User: The target is a J domain-containing protein from Hyphomicrobiales.

Target sequence: MTDTSAEQLDWVVWNGSLGVSDKVAIGRVEIVDGVRMACLAPPYDVVGPFSLDELETQGRIAFGACFVMSLQRWKEDQVELRLEGRKQRAAFQKMFDFDEDDNQEHRETLELPLEGALEPAEIKSAFRRLAKTAHPDAGGSAEDYRRIAEARDALLAQFEGAS

Starting minibinder sequence: PSEELVEKLKESLIKLAEKVKERLKEEGREDEIEDAENSLALYLVMIERFDGGPLKDKYSDEEAEEMGMMIKYQMVKIYLGEDKVKEFLFNN

Folding the sequences together gives this model.
């Protein structure tokens, strides 16, 4: 009996935030309790078993933040997939301070070291120190005060998390 | 990146995945462990073969370290939630 299902098609392993799109085939398939359970083909052959029926029905299956999807769906959804990957990368960069140009500018504004670990207390202390001289009473300007406050907020945002 | 860094990233990811799986067991979510193991398997292949070649031939050490942190972030966020990221990656 010949099956012309997902096991004969090409698929894509995708993770947009990592910039990964690898073409892959279905490898070994077994029937377990009436369900077709599959692994991927090399070099991803350590992936599995997973439900091939689910993959055919949904057109994709998730393994955490990674996806296996049909080649057709991958081609049709390119704009959406690229936007999703950029959003995921932006969220990561906000959390982990890996947008080096913006972070170095903020650190420079607060007279903090340009590299290395920062603690929230250090950021707050630097702001308070500079705010004394940026305050209008000390001859500073509202623009200067706003600039250091924005730098403080940007650097502190990396420590707040989702909650 | 150096071969030493790549192996260090893989070891670090494997250790993190063990902590994630332990927390899933503690929460009675053992049915998600197989998915986490498949996710880990994908990441380990990706680290070695990203976009058609060994990671060392395509990315600097800095880029590889960022990739490693992004992978760890995804592992914790997906299985345990964003509110656990600080606990598993920054605190302790």

All structures and outcomes here are computed predictions, with no binding measurements behind them. What does the first step, I78L in the binder's helix 3, do?

Reply: I78L leaves predicted binding essentially unchanged. Isoleucine rests against the target's loop residues G64 and A65, while leucine reaches only A65. The starting design remains the incumbent, the best so far, on which the next substitution is made.

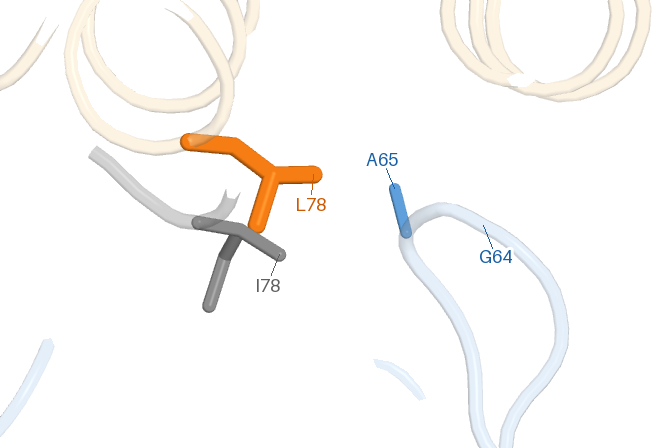
I78L beside target G64 and A65, with the old side chain gray, the new one orange and target residues blue. Each close-up shows one of several predicted models, with close polar atoms joined by dashes; the text goes by what most predictions agree on, which may be fewer bonds.

User: What about M70F, also in helix 3?

Reply: M70F is predicted to be helpful and is carried forward. Methionine lies against target S17, L18, R89 and F92; phenylalanine keeps those neighbors and adds Q88. Its rigid ring probably fills this space between target helices more fully.

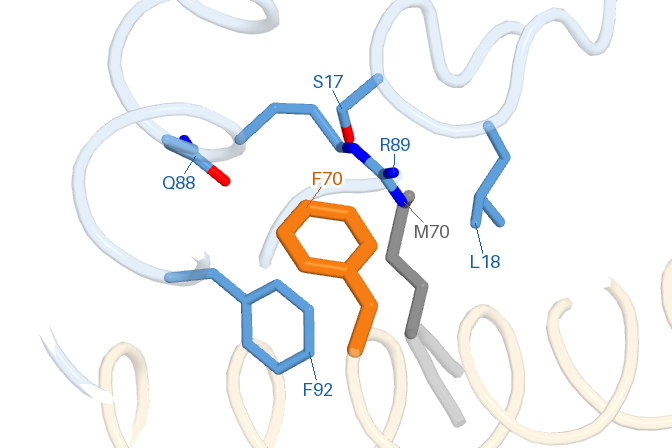
M70F among target S17, L18, Q88, R89 and F92.

User: And K8E in helix 1?

Reply: K8E is predicted to be harmless, and the incumbent stays. Neither side chain has a lasting contact with the target, which likely explains why reversing the charge matters so little.

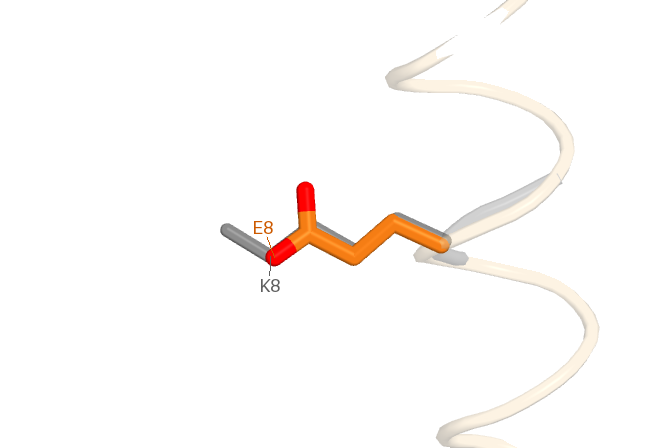
K8E, with the old binder overlaid on the new pose and no target residue near enough to draw.

User: How does A41S in helix 2 fare?

Reply: Predicted affinity decreases sharply, so alanine stays. It nestles against target V46 and V47, whereas serine retains only V46. The binder shifts, and its N38 and S39 lose their hydrogen bonds to the backbone of target G48 and F63. A hydroxyl seems poorly suited to this close, nonpolar spot.

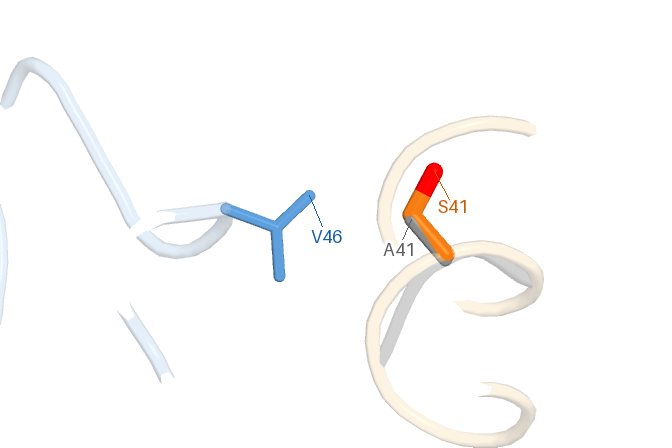
A41S beside target V46, with the old binder overlaid on the new pose.

User: What happens with Y79L in helix 3?

Reply: Y79L is predicted to destabilize the complex greatly and is dropped. Tyrosine touches target G64 and hydrogen-bonds to its backbone. Leucine, shorter and without a hydroxyl, makes no consistent contact. Binder D35 and N38 also lose bonds to the target backbone, suggesting that tyrosine helps seat the neighboring helix too.

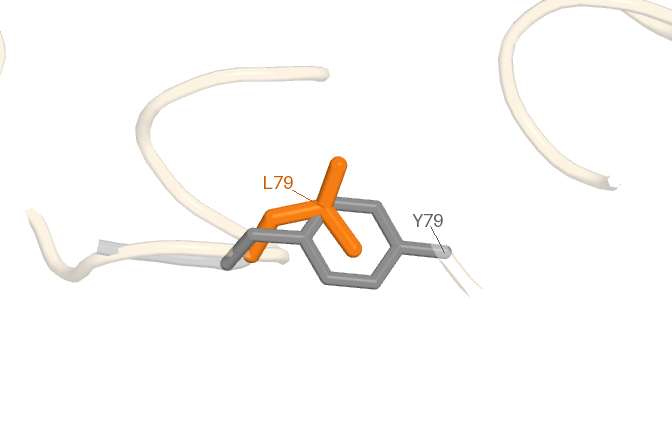
Y79L, with the old binder superimposed on the new pose and no target residue within drawing range.

User: And Q74Y in the same helix?

Reply: The Q74Y design is expected to be a much weaker binder, so glutamine stays. Its amide hydrogen-bonds to target N15, S17 and Q88. Tyrosine lies against target S17, A65 and Q88 but makes none of those bonds. An amide can donate and accept through separate atoms, and ring contact apparently cannot replace that network.

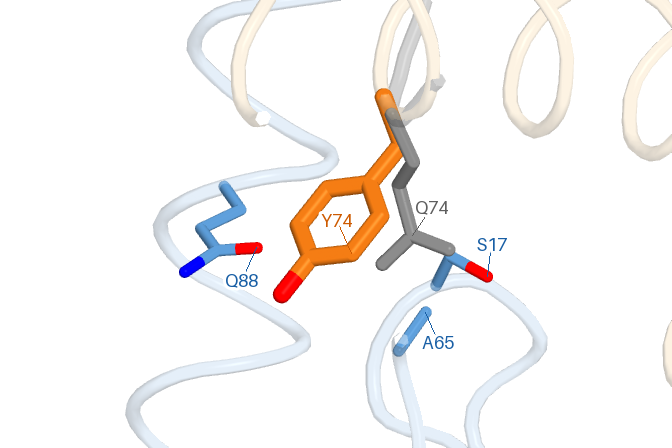
Q74Y near target S17, A65 and Q88, with the old binder overlaid on the new pose.

User: What does D35N in helix 2 do?

Reply: Predicted binding is improved, and D35N joins M70F in the incumbent. Both side chains touch target F63, but the backbone hydrogen bond moves from target G64 to A62. Binder N38 also gains contact with target V47. Asparagine sheds the charge and, unlike aspartate, can donate to a backbone carbonyl, which may suit this strand better.

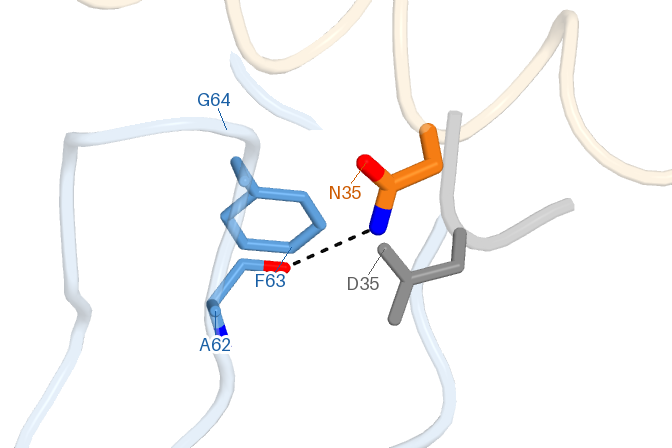
D35N beside target A62, F63 and G64.

User: What about its neighbor, with E34W?

Reply: Predicted affinity is about the same, so E34W is not kept. Glutamate only grazes target P49; tryptophan bonds to that residue's backbone and meets target F50 and F63. Meanwhile, binder N38 loses target V47, and binder E66 loses target F92. The gains and losses may cancel.

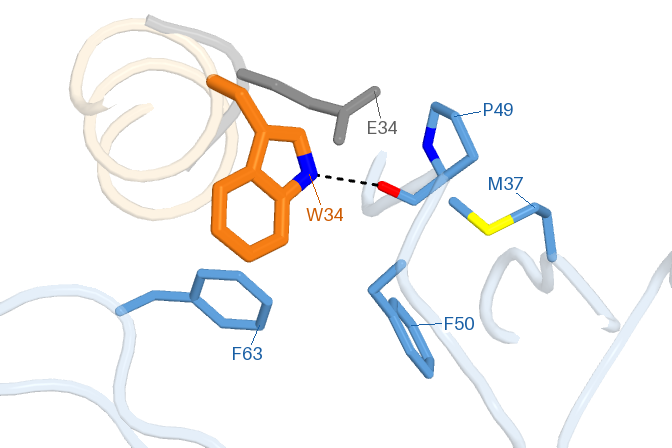
E34W with target M37, P49, F50 and F63.

User: How does F90K in helix 4 turn out?

Reply: F90K is predicted to be harmless, with no gain to displace the incumbent. Phenylalanine contacts target F96 and F159, while lysine has no regular partner. Those aromatic contacts appear to be dispensable.

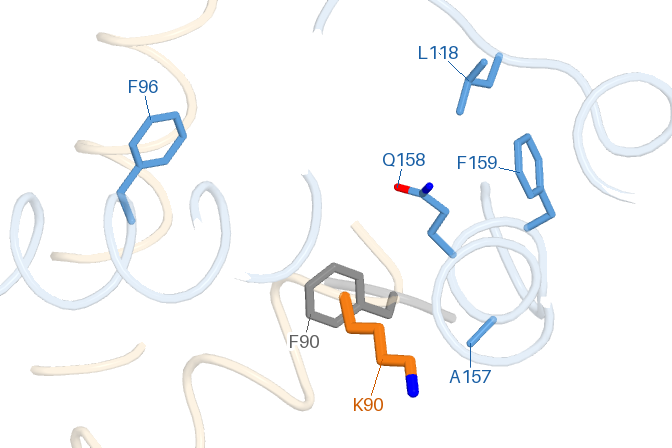
F90K with target F96, L118, A157, Q158 and F159.

User: And S39Q in helix 2?

Reply: S39Q is predicted to be very harmful and is discarded. Serine sits against target F63 and hydrogen-bonds to its backbone. Glutamine merely brushes target F63 through C66, the binder moves, and its N35 loses hold of target A62 and F63. The longer side chain probably cannot bond at such close range.

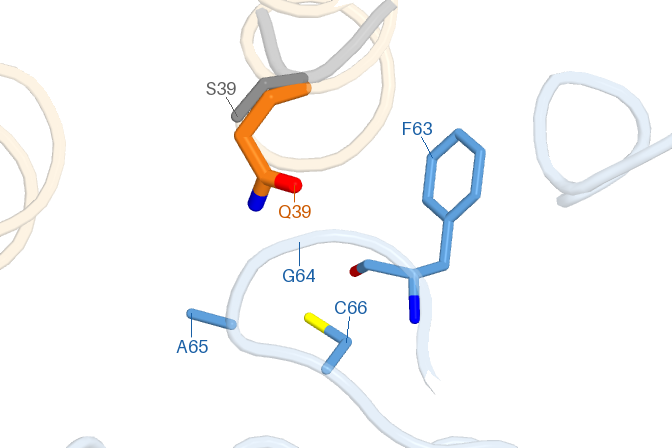
S39Q near target F63, G64, A65 and C66, with the old binder overlaid on the new pose.

User: What follows from R49Y, further along that helix?

Reply: Predicted binding is effectively unchanged, and the incumbent keeps arginine. It forms a salt bridge with target D22 and touches P43 and Y44. Tyrosine instead hydrogen-bonds to target D22 and Y44, plausibly making up for the lost charge pair.

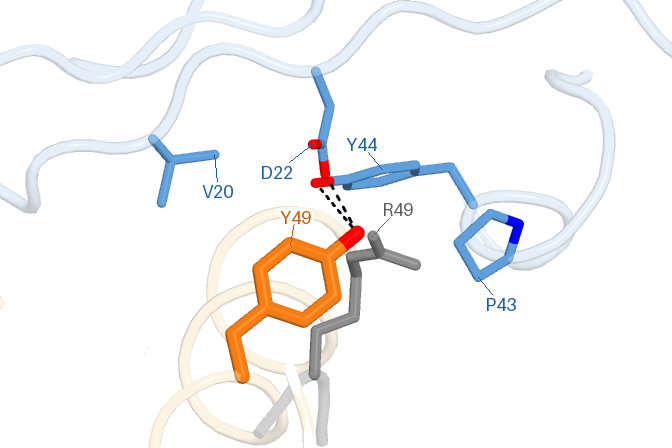
R49Y among target V20, D22, P43 and Y44.

User: What about I78E in helix 3?

Reply: Predicted binding is greatly reduced, so I78E is dropped. Isoleucine touches target G64, but glutamate finds no stable partner. The binder repositions, its L55 meeting target V12, S21 and D22 while its N35 leaves target A62 and F63. A negative charge may be unwelcome beside the loop's backbone carbonyls.

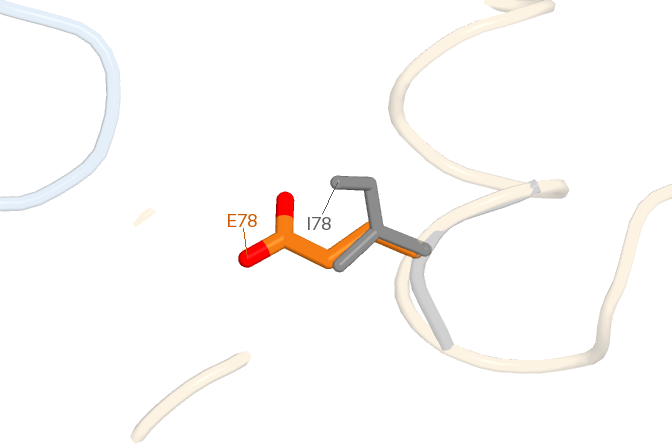
I78E, with the old binder overlaid on the new pose and no target residue close enough to show.

User: And F70W in that helix?

Reply: F70W is predicted to destabilize the complex severely, and phenylalanine stays. It fits among target S17, L18, Q88, R89 and F92, but with tryptophan the binder cannot be placed reliably. The larger ring may overfill the site, though there are no dependable contacts to confirm that.

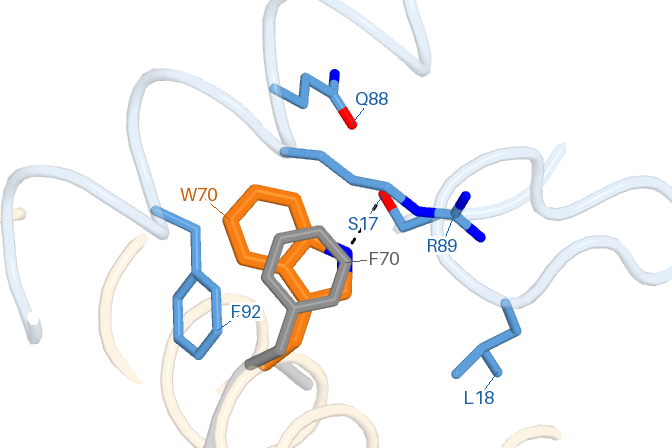
F70W with target S17, L18, Q88, R89 and F92.

User: What does D83F in helix 4 change?

Reply: Predicted affinity holds roughly steady, leaving the incumbent in place. Aspartate has no persistent target contact, and phenylalanine only skims the target's terminal S163. The ring seems to have little to bury itself against.

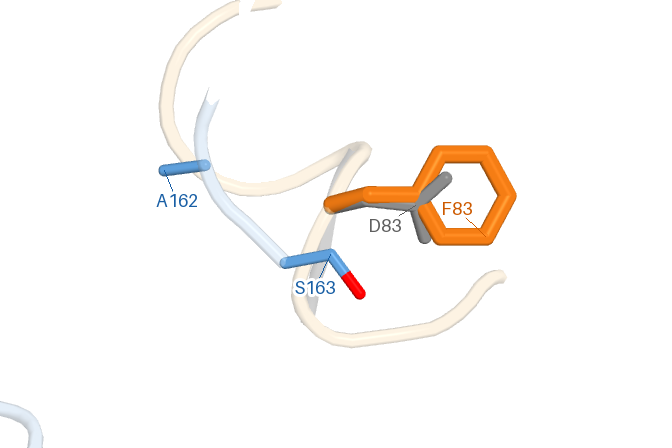
D83F near target A162 and S163, with the old binder superimposed on the new pose.

User: How does I78S in helix 3 fare?

Reply: The I78S design is expected to be a stronger binder and becomes the incumbent. Serine preserves isoleucine's contact with target G64 and adds a hydrogen bond to the backbone of target A65. Binder Y73 and K77 also reach target Q88. With leucine predicted to be harmless and glutamate very harmful, this position seems to tolerate nonpolar bulk but prefer a small, neutral hydrogen-bonding group.

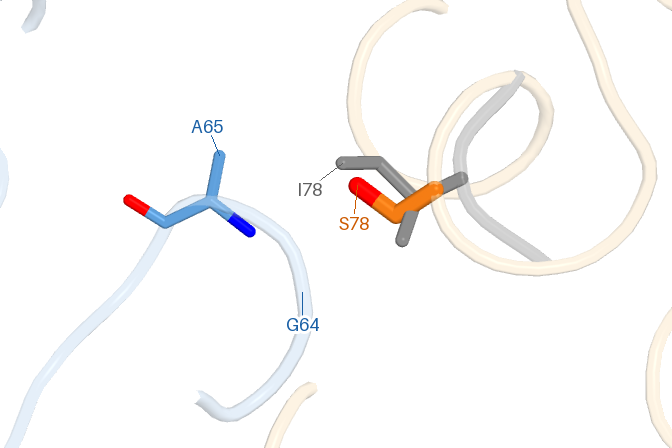
I78S beside target G64 and A65.

User: And N38K in helix 2?

Reply: Predicted affinity decreases steeply, so asparagine stays. It contacts target V47, G48 and F63 and bonds to the backbone of G48 and P49. Lysine keeps only the F63 contact, and binder N35 and S39 lose their backbone bonds as well. The compact amide likely anchors this stretch in a way a long, charged chain cannot.

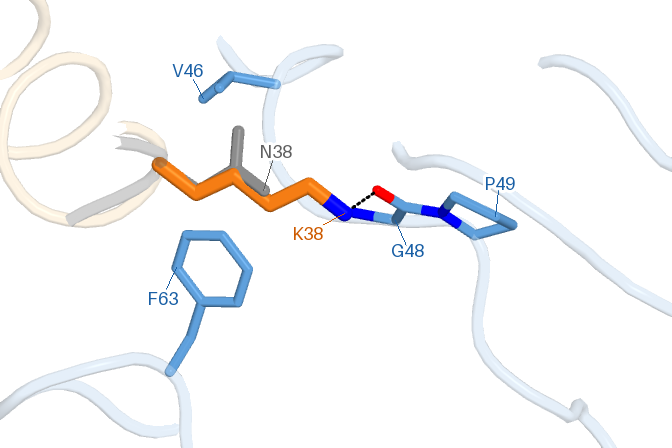
N38K near target V46, G48, P49 and F63, with the old binder overlaid on the new pose.

User: Which design is best overall?

Reply: The one carrying D35N, M70F and I78S, which is expected to be a far stronger binder than the starting design.

Final sequence: PSEELVEKLKESLIKLAEKVKERLKEEGREDEIENAENSLALYLVMIERFDGGPLKDKYSDEEAEEMGMFIKYQMVKSYLGEDKVKEFLFNN

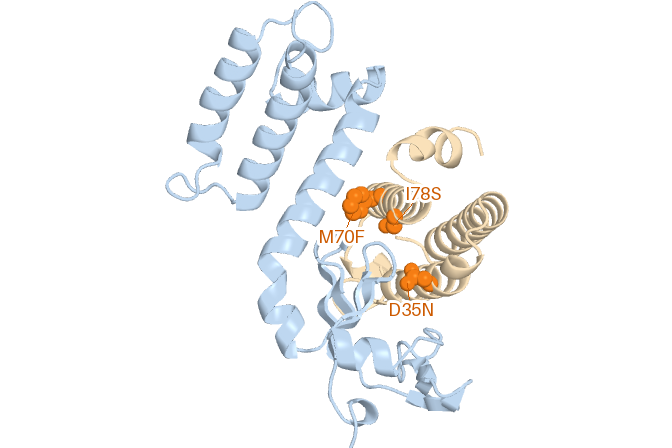
The final complex, with the target pale blue, the binder pale orange and the side chains changed by D35N, M70F and I78S as orange spheres.

User: What does this target want from a binder?

Reply: The predictions favor neutral side chains that hydrogen-bond to the target backbone at G48, P49 and A62 through A65. On the binder, that means compact amides at 35 and 38, serines at 39 and 78, and tyrosine at 79. Binder Q74 adds an amide network with target N15, S17 and Q88.

They also favor closely sized nonpolar groups: alanine at binder position 41 against target V46 and V47, and phenylalanine at 70 between target L18 and F92. Binder L42, Y43 and M46 supply further hydrophobic contact, though no step tests them. Binder positions 8, 34, 49, 83 and 90 tolerate the substitutions tried without a predicted gain.

In the binder, the predictions argue against a hydroxyl at 41, lysine at 38, a longer side chain at 39, tryptophan at 70, a negative charge at 78, and trading the hydrogen bonds at 74 or 79 for ring contact or a nonpolar side chain.